Designing a minibinder for Plesiocystis pacifica inorganic diphosphatase

The target is inorganic diphosphatase from Plesiocystis pacifica: MRVEVPRGSFVKRRPDGSVDFVSPLPSPFDYGSIEDTLAPDGDPMDALILGRQRLVVGARVEVEVWGRVDMLDAGVPDPKCVCTIRGGGPPGERDWRRVWAFFARYVRLKSALNWVRGAARPTRLLGVTRHPRR

The starting binder is: SIREKIKRELKRLYEEHREEIEKNPEVKARFEELLKILEEQKGPKYEKVYEQAFQAFLLALMRALLAKGKFKSPEEALEEAKKIYEKVFFN

This is the structural model for those sequences.
Amino acid sequence: MRVEVPRGSFVKRRPDGSVDFVSPLPSPFDYGSIEDTLAPDGDPMDALILGRQRLVVGARVEVEVWGRVDMLDAGVPDPKCVCTIRGGGPPGERDWRRVWAFFARYVRLKSALNWVRGAARPTRLLGVTRHPRR
Amino acid sequence: SIREKIKRELKRLYEEHREEIEKNPEVKARFEELLKILEEQKGPKYEKVYEQAFQAFLLALMRALLAKGKFKSPEEALEEAKKIYEKVFFN
């Protein structure tokens, strides 16, 4: 996984340093993409990293996938993997509640922004799915 | 240009809402990041980024004004946000 948005930031940058995306809500998780994966939009899958260790933009870390956030952004699927750094162990119940709480707020704010810009198709959280342990 | 329209509206909003922009940390952070993006990211390929940064600032400002009792409801605040957005992007 390559880190693109460090926790506490609301700006996603491309590898060349240019701004790619501005989020309506600061991320409480380090955020980026999992190389060698394919999301529905043809880009690598988005991922968030749980854990205490703060990462820097451009860092490449090995992660374990423990679940998935499914959401719509103006009708477009925008799934996210829920990860930890390899060896960090599975997320706890508090971690899953934080993931759910964040994305519930995020989609409400994104829905408001989409409505403001005239994009009427749904923006909503479809669910947070936990993968079975090993 | 969209960049110049955003800058003009941002100046107007700052003059009208200086206290909220300077005193509310979330609004101030969005304001400062928007200014930085407008100055550092130049060219038509960044127009979506300008829009996103402006929308994020606008939403933060409307939420701050709502918390101060400037709107009767969240829907009223969003209607104001929509009017400002349309002024910048559709005129």
């Amino acid at each position: 996984m390559r880190v693109e948005v460090p926790r506490g930031s609301f700006v996603k940058r491309r590898p060349d340093g240019s701004v790619d995306f501005v989020s309506p809500l600061p991320s409480p998780f380090d955020y980026g993409s999992i190389e060698d994966t394919l999301a529905p939009d043809g880009d690598p899958m988005d991922a968030l990293i749980l854990g205490r260790q703060r990462l820097v933009v451009g860092a490449r870390v090995e992660v374990e996938v423990w679940g998935r956030v499914d959401m719509l952004d103006a009708g477009v699927p925008d799934p996210k993997c829920v990860c930890t750094i390899r060896g960090g162990g599975p997320p706890g119940e508090r971690d899953w509640r934080r993931v759910w709480a964040f994305f519930a707020r995020y989609v409400r704010l994104k829905s408001a922004l989409n409505w403001v810009r005239g994009a009427a198709r749904p923006t909503r959280l479809l669910g947070v799915t936990r993968h079975p342990r090993r | 240009s969209i960049r110049e329209k955003i800058k003009r509206e941002l100046k107007r909003l700052y003059e009208e809402h200086r206290e909220e922009i300077e005193k509310n940390p979330e609004v101030k952070a969005r304001f400062e990041e928007l200014l930085k993006i407008l100055e550092e990211q130049k060219g038509p390929k960044y127009e979506k980024v300008y829009e996103q940064a402006f929308q994020a600032f606008l939403l933060a400002l409307m939420r701050a004004l709502l918390a101060k009792g400037k709107f009767k409801s969240p829907e009223e605040a969003l209607e104001e946000a929509k009017k400002i957005y349309e002024k910048v992007f559709f005129n």

All structures and outcomes here are computed predictions, so experiments might show something different.

1. Problem: Which direction does binding move with A81->D, in the binder's helix 4? Solution: Downward, by prediction. A81 only grazes target V116, and the variant has no reliable bound structure. A charge beside valine is probably costly to shield from water. The parent sequence, meaning the best design so far, stays as it is.

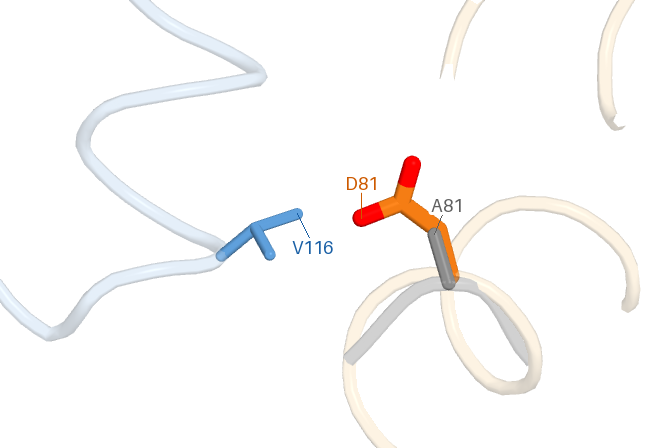
A81->D overlaid on the parent's pose near target V116, with the old side chain gray, the new one orange and target residues blue. Dashes in these pictures mark polar contacts in a single prediction; the text counts only contacts that most of the models share.

2. Problem: Does A29->P, in helix 2, make this a weaker binder? Solution: No, predicted binding is about the same. A29 lightly touches target F10. Proline often disturbs a helix, but the variant cannot be placed with confidence, so contacts do not explain the tie. The edit is not kept.

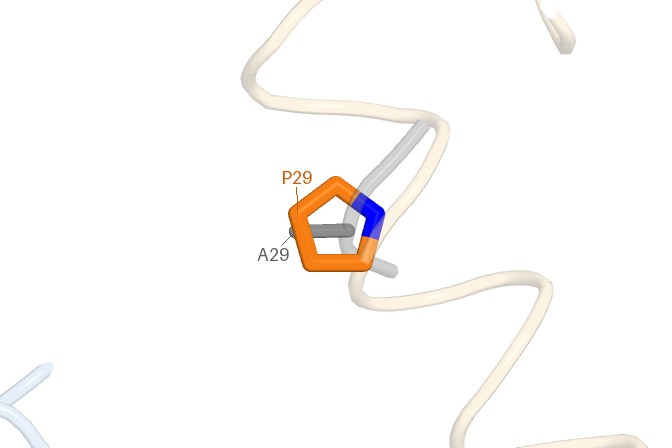
A29->P, with no target residue near enough to be drawn.

3. Problem: Does K82->W, in helix 4, weaken or strengthen the binder's grip? Solution: It weakens the predicted grip. K82 lies against target W115, whereas the variant's placement is uncertain. A rigid double ring may not fit where lysine's flexible chain does. K82 stays.

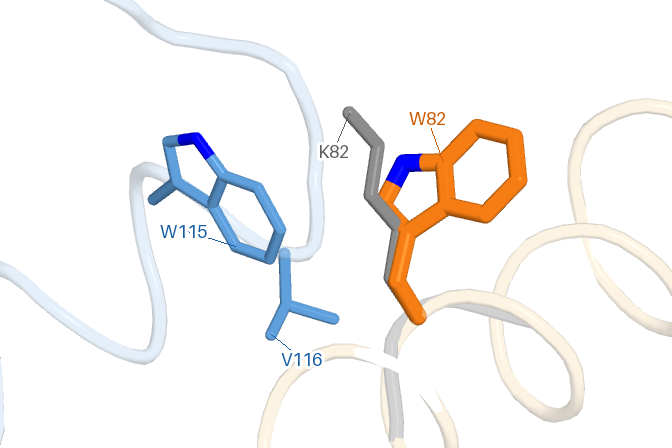
K82->W overlaid on the parent's pose, with target W115 and V116.

4. Problem: Which way does binding move with K82->L? Solution: Downward in the model, with no dependable pose to show whether the contact with target W115 survives. Leucine is much smaller than tryptophan, so bulk alone seems an unlikely explanation; lysine's reach or charge may matter. The edit is dropped.

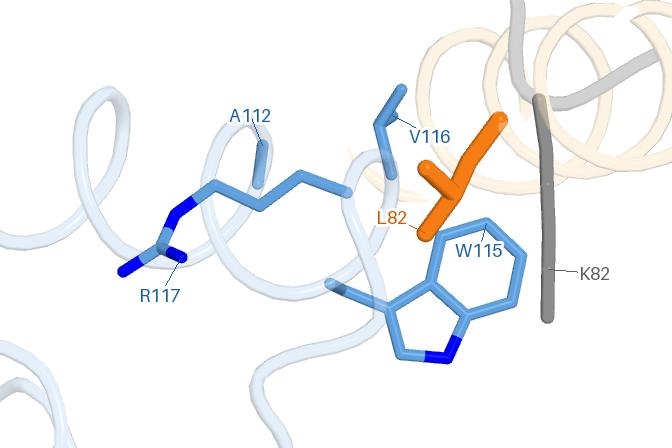
K82->L overlaid on the parent's pose, with target A112, W115, V116 and R117.

5. Problem: Does L59->E, in helix 3, make the binder weaker? Solution: Yes, it is predicted to be weaker. L59 rests against target L109 and L113, and the variant finds no convincing pose. Those leucines offer a carboxylate no hydrogen bonds to replace the water it would lose, a likely reason for the decline. L59 stays.

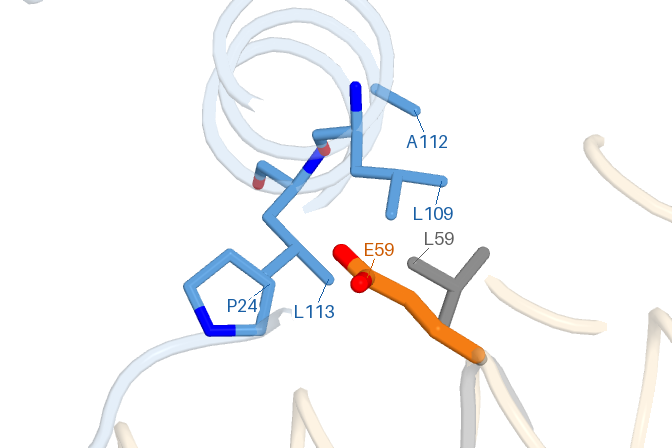
L59->E overlaid on the parent's pose, with target P24, L109, A112 and L113.

6. Problem: Does A53->K, in helix 3, loosen or tighten the grip? Solution: It loosens the modelled grip. A53 just reaches target V22, and how the variant binds is unclear. A long, charged side chain may crowd this nonpolar spot. The parent sequence keeps alanine.

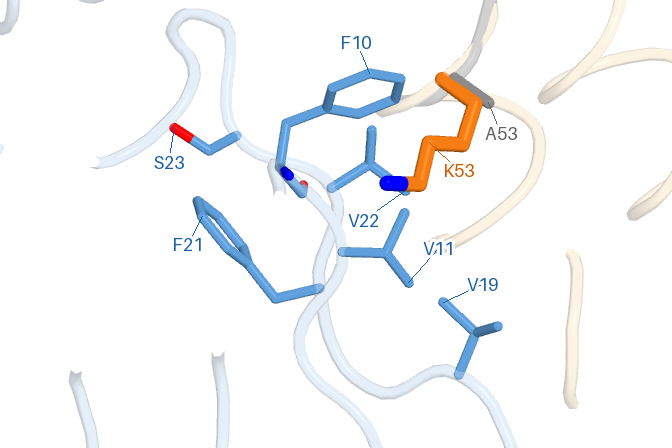
A53->K overlaid on the parent's pose, with target residues including F10, V11, F21 and V22.

7. Problem: Where does binding go with K82->F? Solution: Downward, as computed, and no trustworthy pose emerges. Three hydrophobic replacements now fare worse than lysine beside target W115, suggesting that its flexibility or charged tip is useful there. K82 remains.

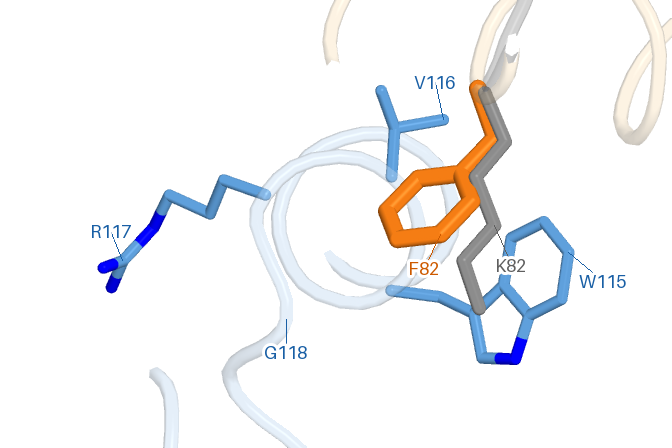
K82->F overlaid on the parent's pose, with target W115, V116, R117 and G118.

8. Problem: Does E51->Y, in helix 3, weaken binding? Solution: Yes, according to the prediction. E51 only brushes target R117, and the variant's position is unresolved. Tyrosine may forfeit a loose attraction between opposite charges, though so faint a contact is thin evidence. The edit is discarded.

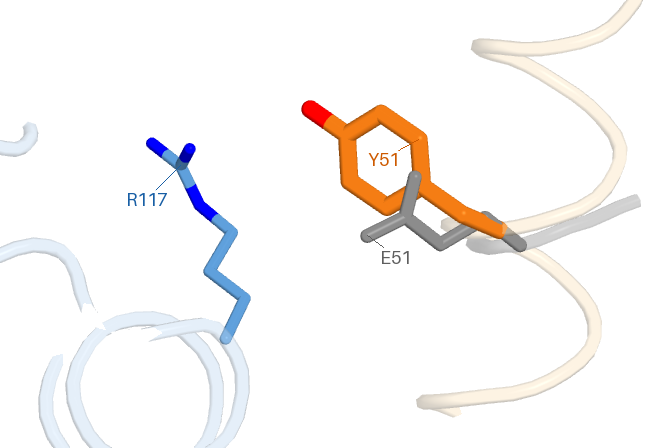
E51->Y beside target R117.

9. Problem: Does V49->M, in helix 3, weaken or strengthen the hold on the target? Solution: It weakens the predicted hold. Binder V49 sits against target V19, while the variant has no reliable placement. Compact valine may suit this spot better than the longer, more mobile methionine. V49 stays.

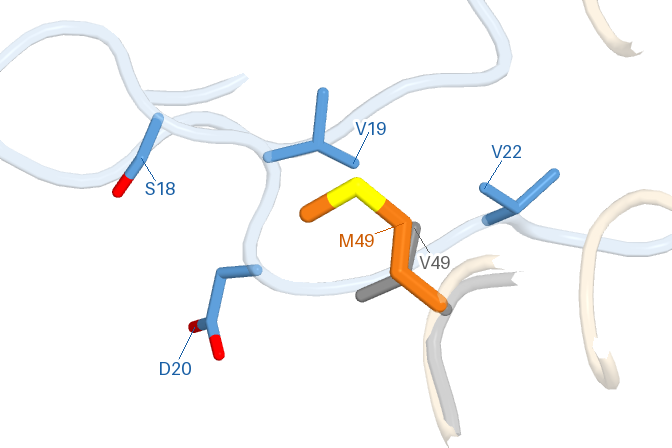
V49->M overlaid on the parent's pose, with target S18, V19, D20 and V22.

10. Problem: Which direction does binding move with Q55->L, in helix 3? Solution: Sharply upward, by prediction. Q55 hydrogen-bonds to the backbone of target L113; leucine instead nestles against L113, V116 and R117 on the target helix. Covering this largely nonpolar patch probably outweighs the lost bond. Elsewhere, binder E33 gains a salt bridge to target R13 and binder Q41 gains packing against target S18, while binder L59 loses its contact with target L109. The variant becomes the parent sequence.

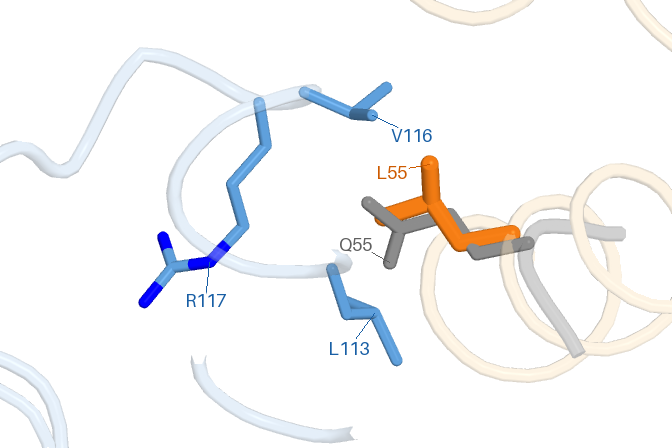
Q55->L with target L113, V116 and R117.

11. Problem: Does R30->Y, in helix 2, make this a weaker binder? Solution: No, a far stronger one in the model. R30 lies against target F10 and P24 and hydrogen-bonds to the backbone of S23 and P24. Tyrosine preserves these interactions, adding packing against target V22 and a bond to the backbone of L25. Its ring and hydroxyl seem well matched to a surface that mixes nonpolar side chains with exposed backbone. Binder V49 also gains contact with target D20, although binder Q52 loses its bond to the backbone of target V22. The edit is carried forward.

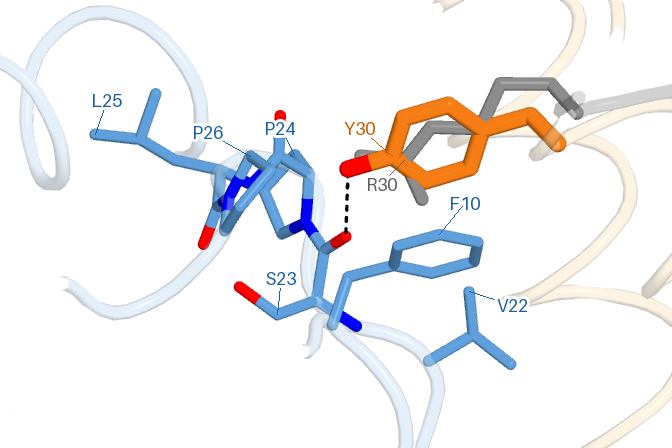
R30->Y with target F10 and the stretch from V22 to P26.

12. Problem: Does Y30->Q weaken or strengthen the grip? Solution: It greatly weakens the predicted grip. Glutamine retains only the contact with target F10, giving up the packing against V22 and P24 and all of tyrosine's backbone bonds. Binder V49 also loses target D20. Both arginine and tyrosine bond to this loop, so glutamine may simply be too short. Y30 stays.

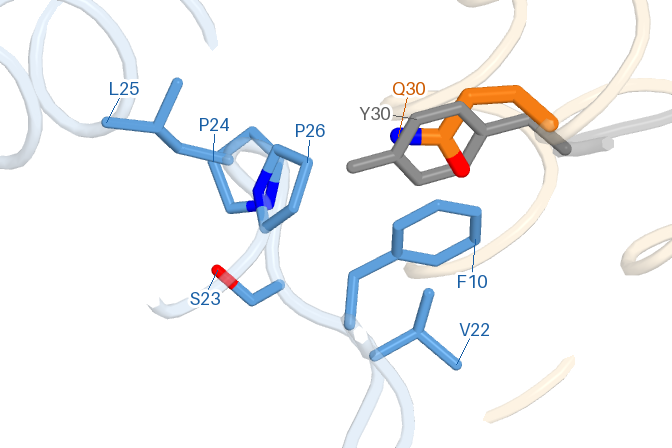
Y30->Q with target F10 and the stretch from V22 to P26.

13. Problem: Which way does binding move with E33->L, in helix 2? Solution: Downward, as modelled. Leucine keeps glutamate's contacts with target F10 and V11 and adds V22, but cannot form the salt bridge to R13. Binder V49 loses target D20 as well. The charge pair appears to be worth more than the extra nonpolar contact. E33 remains.

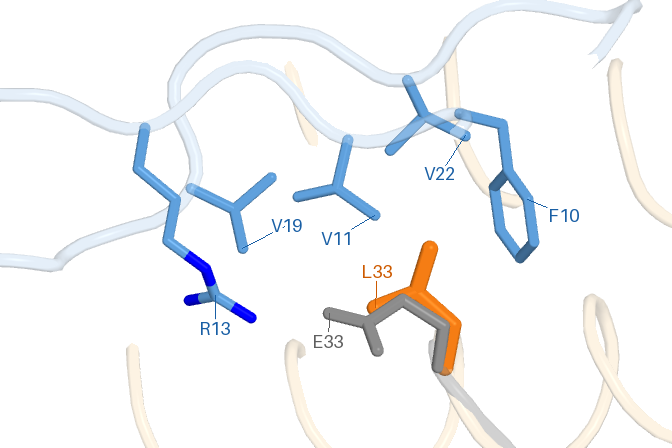
E33->L with target F10, V11, R13, V19 and V22.

14. Problem: Does A56->R, in helix 3, make the binder weaker? Solution: Yes, far weaker by prediction. A56 lightly touches target V22, S23, P24 and L113. Arginine presses against V22, P24 and L113 and bonds to the V22 backbone, but brings its positive charge near target K110. Binder R63 likewise approaches target R105. Although binder L59 regains target L109, binder V49, Q52 and A53 lose their packing against target D20, F21 and V22, respectively. Repulsion and crowding probably outweigh the new contacts. The edit is dropped.

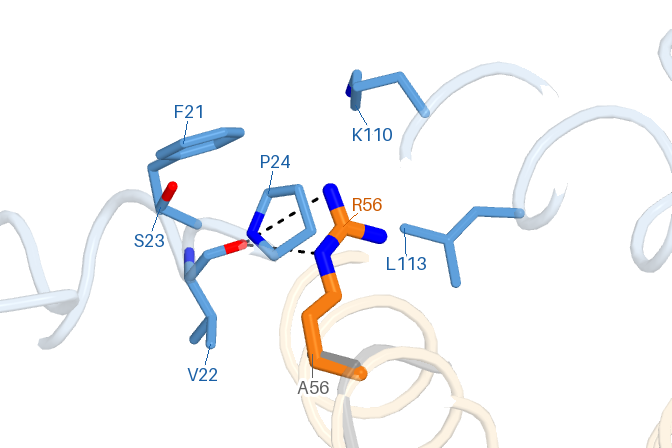
A56->R with target F21 to P24, K110 and L113.

15. Problem: Does Q52->S, in helix 3, loosen or tighten the grip? Solution: It tightens the computed grip. Serine keeps glutamine's contact with target F21 and restores the hydrogen bond to the V22 backbone lost in trial 11, while binder L59 loses a contact with target A112. With binder Y30 in place, a shorter polar side chain may meet the target strand more comfortably. The edit joins the parent sequence.

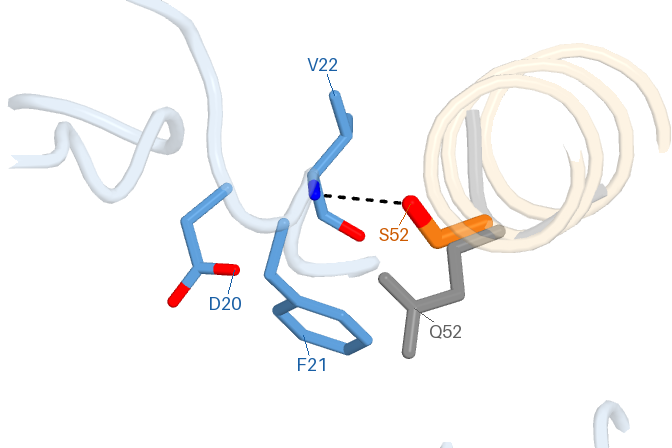
Q52->S with target D20, F21 and V22.

16. Problem: Where does binding go with E33->D? Solution: Steeply downward, in the prediction. Aspartate still touches target F10 but loses V11 and the salt bridge to R13. Binder K36 no longer sits near the like charge of target R13, yet that does not compensate. Together with trial 13, this suggests that the position needs both negative charge and glutamate's length. E33 stays.

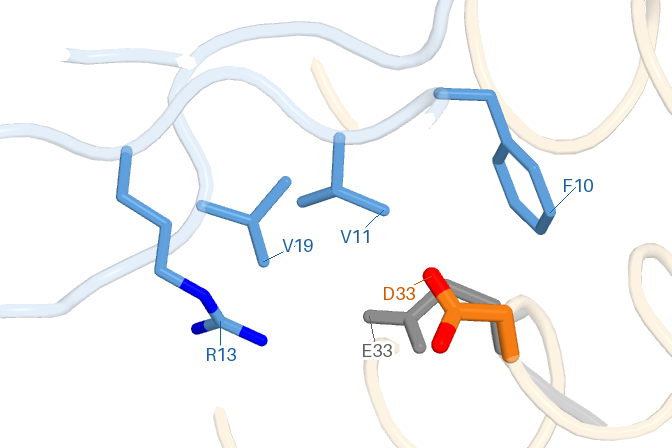
E33->D with target F10, V11, R13 and V19.

The best design carries R30->Y + Q52->S + Q55->L and is predicted to bind far better than the start, with a confidently modelled interface: SIREKIKRELKRLYEEHREEIEKNPEVKAYFEELLKILEEQKGPKYEKVYESAFLAFLLALMRALLAKGKFKSPEEALEEAKKIYEKVFFN

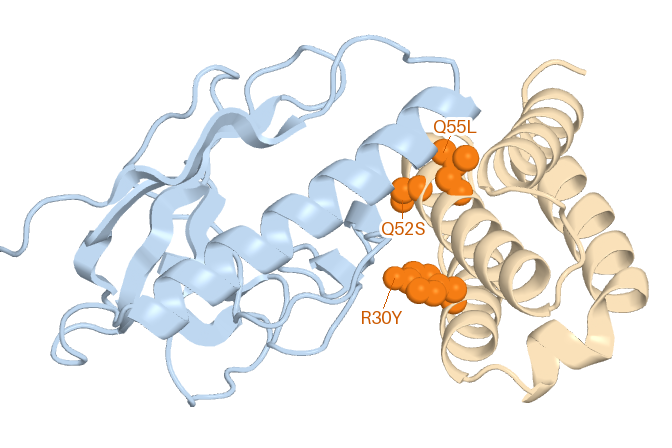
The whole final complex, with the target pale blue, the binder pale orange and the side chains that differ from the start as orange spheres.

Against the target's helix, the predictions favor nonpolar packing: leucine at binder position 55 covers target L113, V116 and R117, supported by binder L59, L78, A81 and Y85. Beside target W115, they prefer lysine at binder position 82.

Along the target's strands and loops, they favor packing combined with polar groups of suitable reach. Binder Y30 meets target F10 and V22 and the backbone from S23 to L25, binder E33 pairs with target R13, and the short binder S52 bonds to the backbone of target V22.

The predictions disfavor charged replacements for binder A53, A56, A81 and L59, especially arginine at 56 near target K110. They also disfavor glutamine at 30 and shortening or neutralizing E33. Hydrophobic replacements for binder K82, methionine at 49 and tyrosine at 51 fare worse too, though these are tried only on the starting design and their uncertain poses leave the reasons open.